The target is the CRISPR type III-B/RAMP module-associated protein Cmr5 from Thermofilum sp.

Target sequence: MDPVRRAVEDFSKLQNLIAQGIESGILDEDMGQSFRARARSVLSMIEDVGLVPALSFCFARATKSTYNRVVSAWQKGWGAEAQRERGKKMIGKEEGGYAFYLFLVLSYLRELGILKKDPAQPVEALGELVDVQVLAAKLLTPYCIQLKKLAEAVYTREKPGGE

Starting minibinder: DFEAYLRRYARLILENIDDREALERIFREFAENAPEFEPGTMEYVVFDDGTTVIFFLDENGNLVVFVDSDDDSRRFRYRPPR

The predicted pose of the binder on its target:
């Protein structure tokens, strides 16, 4: 598995999905910058606190509701939510950033075959990863570094008055 | 009560984020006075703007602090002198 190729493919899809979600009013307009922030910080957390604690933190910050919405959008697009049939709240940038990041990481570990559980079920997935945290974190590193570089290149923070 | 302790120190860290000498003093005071902070424990405080301050005590007793915000992220490691 080429982690760089996979990160480029995943980031391209993510970028389109975020743009569509923002255009539809479902995602906060700063969702890309939120993902960039998570891509810059979470790998350091993994290195210092371990894979499962760091990803569990991501799930807690994402919330179950937001995570499920992000997973559904990744699989099916924003179609049903774009209709606003259910009066759903906009996905906040912090929750969304953690949710997208967590899902991409779990999906990559699933693609490697390290994770057998469904990334849509993050508690079960994290439970499975407990016994392989060190190996999984090592294999994740080049994928996460590439996501970070792409997010830094695409989602800049040079907005005037953005302080 | 421990939650209030975490929030107080998280606020102090944010107020002094660019002052290395102040941060070292804050980390020392936090590590010395934290009543229930066991190794391997990760705690965090979320602020209204979405900034999160994360406290982690590693297996060697070192305090690792992350400040995760949309604008920037910071990582600090404090090793108790003893």
């Amino acid at each position: 598995m080429d982690p760089v190729r996979r990160a480029v493919e995943d980031f391209s899809k993510l970028q389109n999905l975020i743009a569509q979600g923002i255009e539809s009013g479902i995602l906060d307009e700063d969702m890309g910058q939120s993902f960039r922030a998570r891509a810059r910080s979470v790998l350091s957390m993994i290195e210092d606190v371990g894979l499962v604690p760091a990803l569990s933190f991501c799930f807690a910050r994402a919330t179950k509701s937001t995570y499920n919405r992000v997973v559904s959008a990744w699989q099916k697009g924003w179609g049903a939510e774009a209709q606003r049939e259910r009066g759903k709240k906009m996905i906040g940038k912090e929750e969304g950033g953690y949710a997208f990041y967590l899902f991409l990481v779990l999906s990559y570990l699933r693609e490697l075959g390290i994770l057998k559980k469904d990334p849509a079920q993050p508690v079960e997935a994290l439970g499975e990863l407990v016994d392989v945290q060190v190996l999984a974190a090592k294999l994740l590193t080049p994928y996460c570094i590439q996501l970070k570089k792409l997010a830094e290149a695409v989602y800049t923070r040079e907005k005037p008055g953005g302080e | 009560d421990f939650e209030a302790y975490l929030r107080r120190y998280a606020r102090l860290i944010l107020e002094n984020i660019d002052d290395r000498e102040a941060l070292e003093r804050i980390f020392r005071e936090f590590a010395e006075n934290a009543p229930e902070f066991e190794p391997g424990t990760m705690e965090y405080v979320v602020f209204d703007d979405g900034t999160t301050v994360i406290f982690f005590l590693d297996e060697n007793g070192n305090l690792v602090v992350f400040v995760d915000s949309d604008d920037d992220s910071r990582r600090f490691r404090y090793r108790p002198p003893r």

All structures and binding outcomes here are computed, and none are measured.

The model predicts that Asp49Glu leaves the interface about as strong as in the starting design, which remains the template. This binder loop residue only grazes target Glu94 with either side chain. Binder Met42 gains a contact with target Pro53, to no evident benefit.

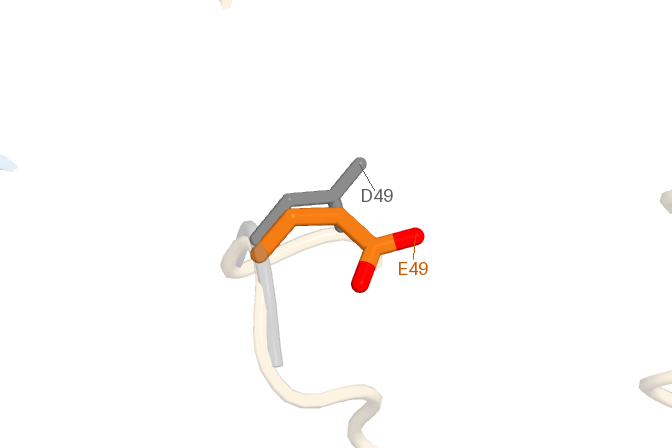
Asp49Glu, with the old side chain gray and the new one orange; target residues, otherwise blue, are too distant to be drawn. The close-ups each come from a single predicted structure, whose polar contacts are dashed; the text goes by what most predictions agree on, which may be fewer bonds.

Carrying Val64Phe and Ser73Phe, the binder forms a far stronger predicted interaction. In strand 3, Val64 hardly reaches target Asp48, whereas Phe64 lies against Asp48 and Val49. In strand 4, Ser73 only brushes target Ser41, whereas Phe73 covers Ser41, Ser44 and Met45. The rings probably fill space over the target's helical surface, outweighing a lost salt bridge from binder Arg77 to target Asp48. This mutant becomes the template.

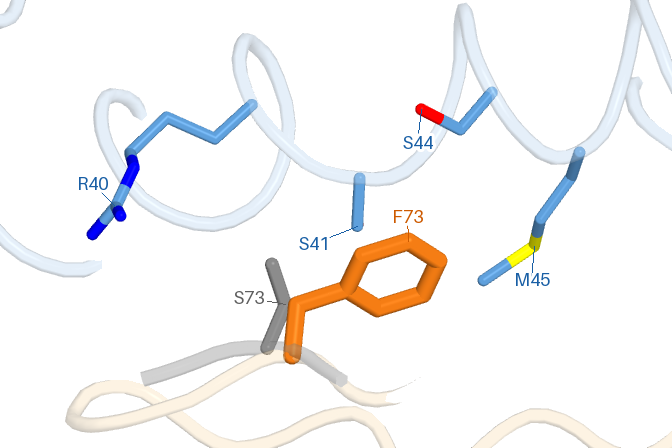
Ser73Phe beside target Arg40, Ser41, Ser44 and Met45.

With Thr52Ser, the binder is predicted to perform like the template, which is kept. This strand 2 position retains its hydrogen bond to target Arg61 but stops touching Phe57, so threonine's methyl group appears dispensable.

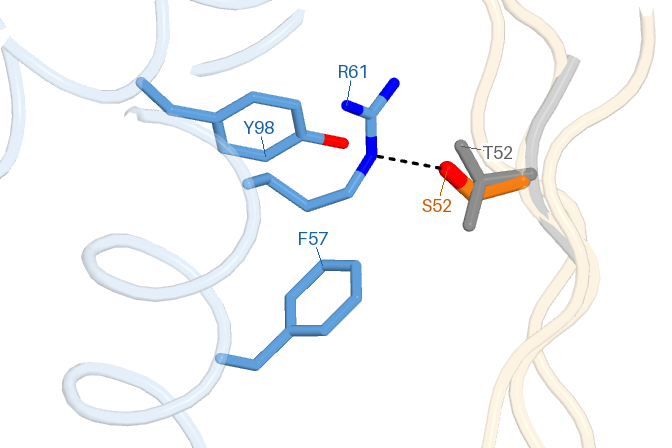
Thr52Ser with target Phe57, Arg61 and Tyr98.

If you make Phe66Tyr and Phe73Val, predicted binding drops sharply. In strand 3, Tyr66 keeps the contacts with target Met45 and Asp48 and hydrogen-bonds to the latter, but loses Val49. Binder Val73 reaches only target Ser41, giving up Ser44 and Met45. The new hydrogen bond apparently cannot repay the lost packing, and neither substitution is kept.

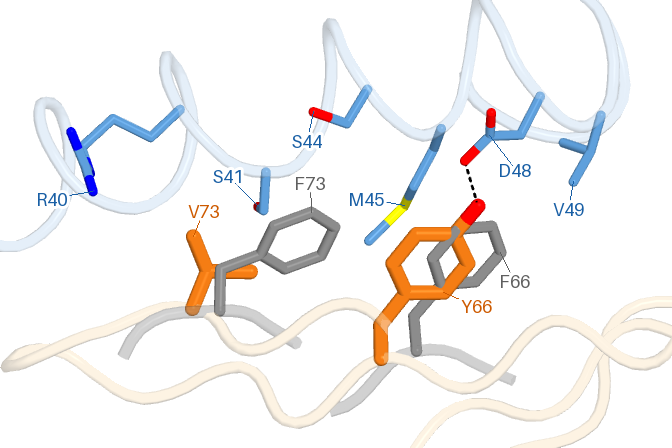
Phe66Tyr and Phe73Val with target Ser41, Ser44, Met45, Asp48 and Val49.

Summed up in a word, the prediction for Met42Ile is worse. The binder's loop methionine touches target Val49, Pro53 and Phe57, while isoleucine misses Val49. Other contacts go too, including binder Phe56 with target Pro53. A long, flexible side chain may follow this nonpolar patch better than a branched one, and Met42 stays.

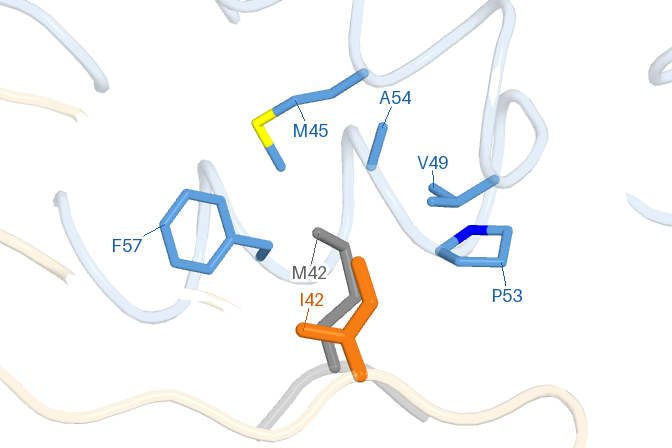
Met42Ile among target Met45, Val49, Pro53, Ala54 and Phe57.

Thr52Trp with Arg75His is expected to make the design bind far worse. In the template, binder Thr52 meets target Phe57 and Arg61, while binder Arg75, in strand 4, hydrogen-bonds to target Ser44 and pairs with Asp48. The mutant cannot be placed reliably on the target, so there are no new contacts to interpret. Crowding by tryptophan is one possibility, and the pair is dropped.

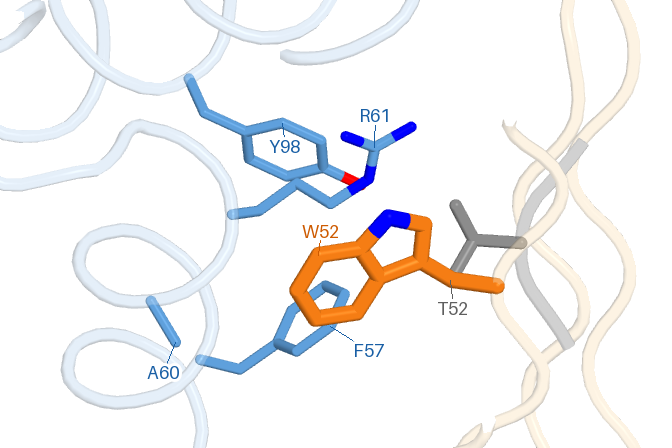
Thr52Trp with target Phe57, Ala60, Arg61 and Tyr98.

The model says Ile54Lys greatly weakens the interface. In strand 2, Ile54 rests against target Met45 and Phe57. Lysine keeps Phe57 and hydrogen-bonds to target Tyr98, but leaves Met45, and binder Met42 loses target Val49 and Pro53. A likely cost is placing a charge in nonpolar surroundings. The template is unchanged.

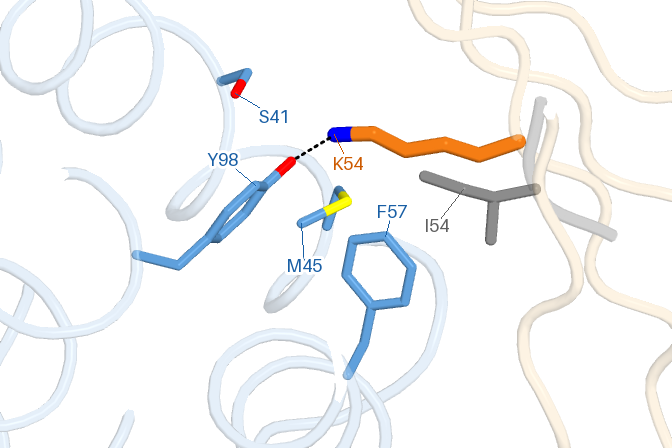
Ile54Lys with target Ser41, Met45, Phe57 and Tyr98.

Carrying Phe73Val alone, the binder forms a weaker predicted interaction than the template, so Phe73 stays. Valine again touches target Ser41 without reaching Ser44 or Met45, and binder Asp70 and Arg75 lose their respective links to target Arg38 and Ser44. This supports a role for the ring's reach. The loss is milder than when Phe66Tyr is also present, suggesting that tyrosine carries its own penalty.

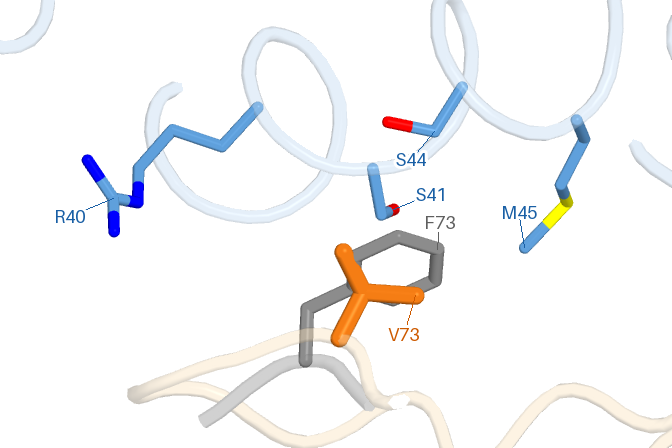
Phe73Val beside target Arg40, Ser41, Ser44 and Met45.

With Phe56Leu and Arg75Lys, the binder is predicted to fall far short of the template. In strand 2, Leu56 holds target Val49 but loses Pro53, and binder Met42 loses both. Lys75 preserves the hydrogen bond to target Ser44 and the salt bridge to Asp48. Thinner nonpolar packing therefore seems the likelier cause, though the substitutions are not separated. Neither is carried forward.

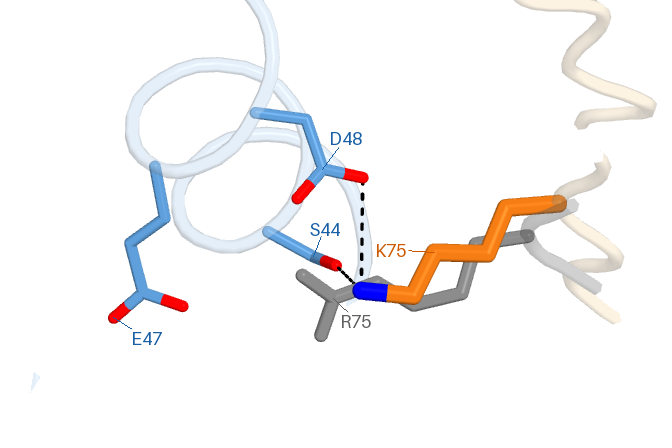
Arg75Lys with target Ser44, Glu47 and Asp48.

If you make Asp49Tyr and Phe66Asn, computed binding falls steeply. Binder position 49 still only skims target Glu94. Asn66 trades the ring's packing against target Met45, Asp48 and Val49 for a hydrogen bond to Asp48. As with tyrosine, a polar bond here appears a poor exchange for nonpolar contact, and the template stands.

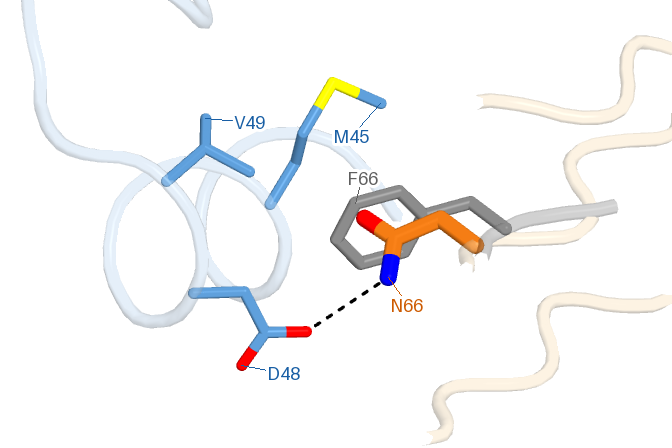
Phe66Asn with target Met45, Asp48 and Val49.

In a word, the prediction for Ile54Pro is better, and this mutant becomes the template. Proline keeps target Phe57 but gives up Met45, while binder Met42 loses target Pro53. These contacts do not explain the gain, and proline is usually awkward in a strand. Since lysine also loses Met45, its penalty more plausibly comes from its charge or length.

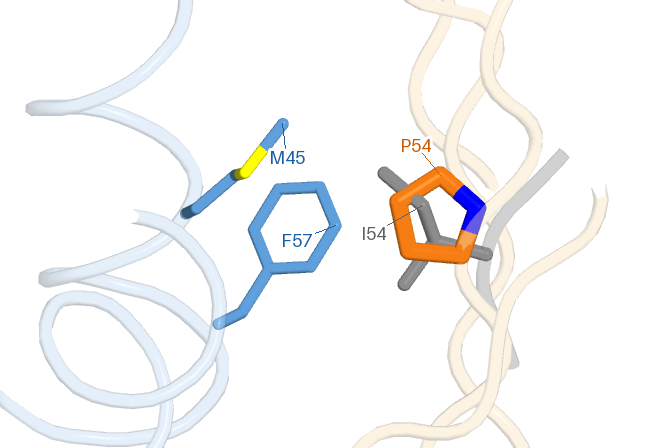
Ile54Pro with target Met45 and Phe57.

Phe56Gly is expected to make the design bind worse than the new template, and is not kept. The ring lies against target Val49 and Pro53, whereas glycine scarcely meets Val49. Binder Met42 picks up target Pro53 and Ala54, but binder Arg75 loses target Ser44 and Glu47. Removing the side chain probably leaves the patch underfilled and may loosen the strand.

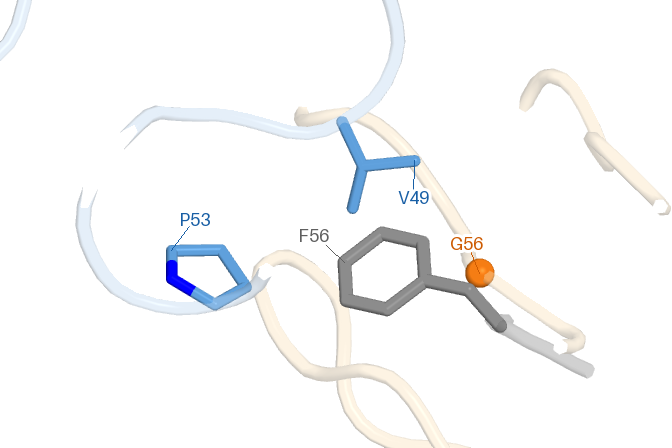
Phe56Gly with target Val49 and Pro53.

The model says Asp68Val with Asp71Ala severely weakens the interface. In strand 3, Asp68 forms a salt bridge with target Arg38, hydrogen-bonds to Ser41 and Tyr98, and rests against Met45. Valine makes only glancing contact with these residues. Binder loop position 71 has no stable target contact before or after, so the lost polar network is the likelier cause. Both substitutions are dropped.

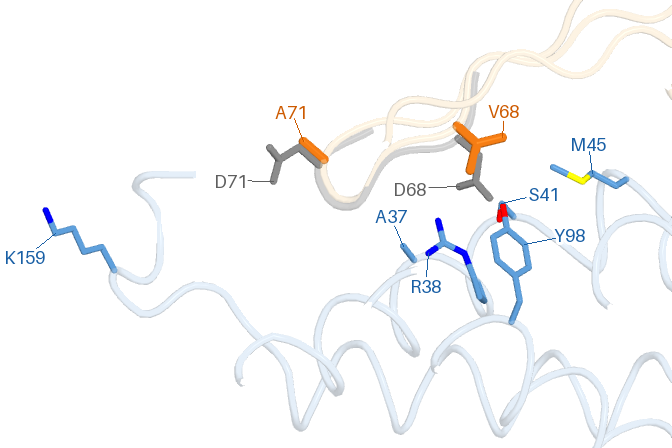
Asp68Val and Asp71Ala with target residues including Arg38, Ser41, Met45 and Tyr98.

Carrying Asp68Trp and Ser69Gln, the binder forms a much weaker predicted interaction. Trp68 hydrogen-bonds to target Ser41 and lies against Ser41, Met45 and Phe57, but loses the links to Arg38 and Tyr98. Its neighbor Gln69 gives up serine's faint contact with target Ala37 and Arg38. Binder Asp70 also loses target Arg38, while binder Asp71 gains salt bridges to target Arg36 and Arg40. These gains seem unable to replace the network around Arg38, and the template stays.

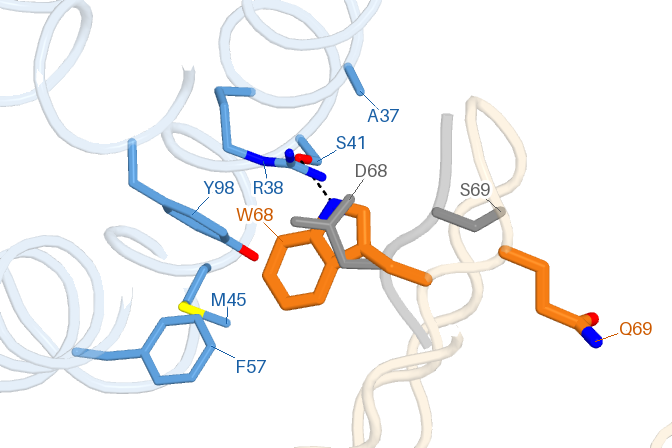
Asp68Trp and Ser69Gln with target Ala37, Arg38, Ser41, Met45, Phe57 and Tyr98.

With Phe56Val and Phe73Tyr, the binder is predicted to underperform the template by a wide margin. Val56 retains target Val49 but not Pro53, and binder Tyr73 retains target Ser41 and Ser44 but not Met45. Each loses a nonpolar partner, so either could contribute, and neither is kept.

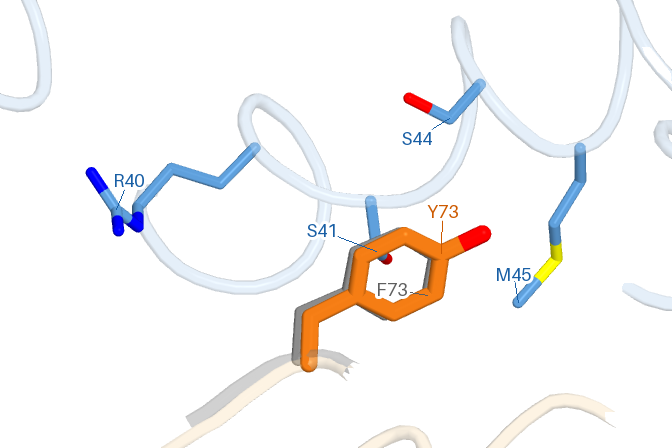
Phe73Tyr beside target Arg40, Ser41, Ser44 and Met45.

If you make Arg75His alone, predicted binding stays about level, and the template keeps arginine. Histidine replaces the salt bridges to target Glu47 and Asp48, and the contact with Ser44, with a hydrogen bond to Asp48. Those salt bridges apparently add little. This points to Thr52Trp as the main liability in the earlier pair, although that template still had Ile54.

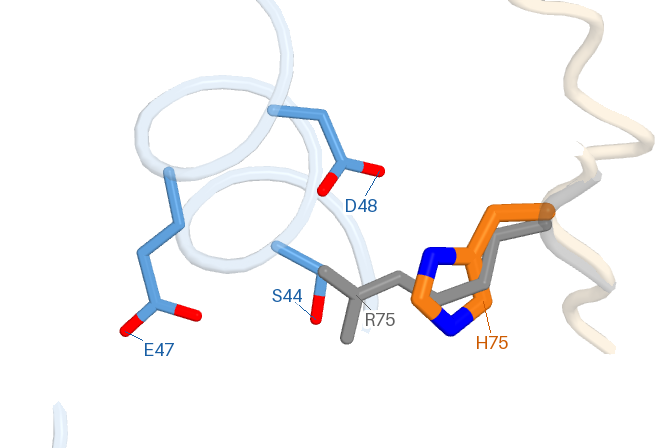
Arg75His with target Ser44, Glu47 and Asp48.

The one-word prediction for Asp70Leu is neutral, and it is not adopted. The binder's loop aspartate pairs with target Arg38 and Lys93 but sits near the like charge of Glu94. Leucine instead leans on target Gln33, Ser34 and Lys93. New packing and relief from repulsion may offset the lost salt bridges.

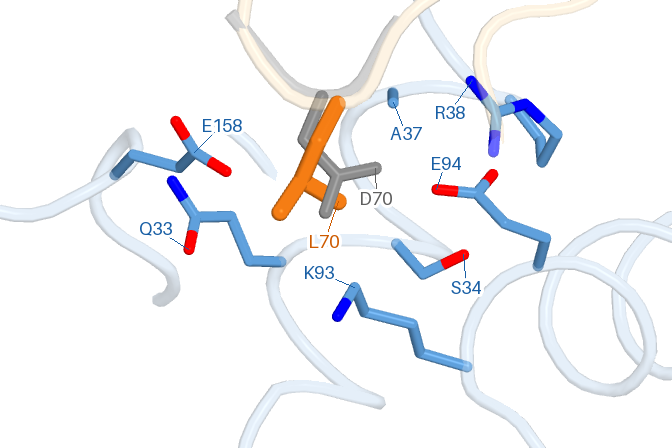
Asp70Leu with target residues including Gln33, Ser34, Arg38, Lys93 and Glu94.

The best design carries Ile54Pro, Val64Phe and Ser73Phe. Its interface is modelled with confidence, and it is predicted to bind far better than the start.

Final sequence: DFEAYLRRYARLILENIDDREALERIFREFAENAPEFEPGTMEYVVFDDGTTVPFFLDENGNLFVFVDSDDDFRRFRYRPPR

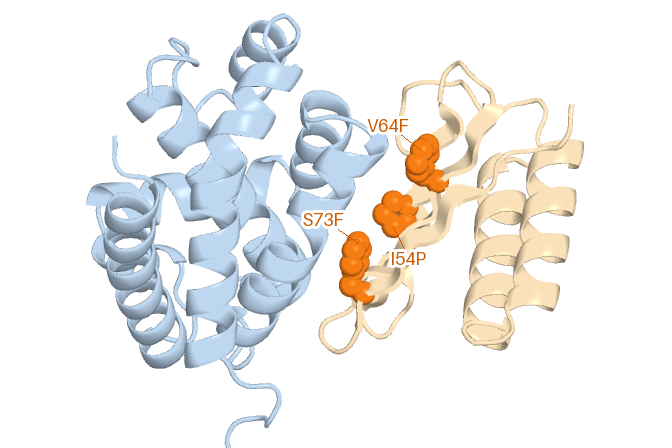
The final complex, with the target pale blue, the binder pale orange and the side chains that differ from the start as orange spheres.

The predictions favor a binder sheet that lays broad nonpolar side chains across the target's helices. Phenylalanines at binder positions 56, 64, 66 and 73 cover the target surface from Ser41 through Met45 and Val49 to Pro53, although Phe64 is never tested alone. Around target Phe57, methionine is preferred to isoleucine at binder position 42, and proline to isoleucine at 54. A small hydroxyl side chain at binder position 52 suits target Arg61, which the untested binder residues Tyr44 and Val46 also touch. The main polar anchor appears to be binder Asp68, facing target Arg38, Ser41 and Tyr98, while binder positions 49, 70 and 75 each tolerate the single substitution tried.

The predictions disfavor lysine at binder position 54 and smaller side chains at 56 or 73. On the less certain evidence of paired substitutions, they also argue against bulk at 52, polar groups at 66 or 73, and nonpolar replacements for Asp68.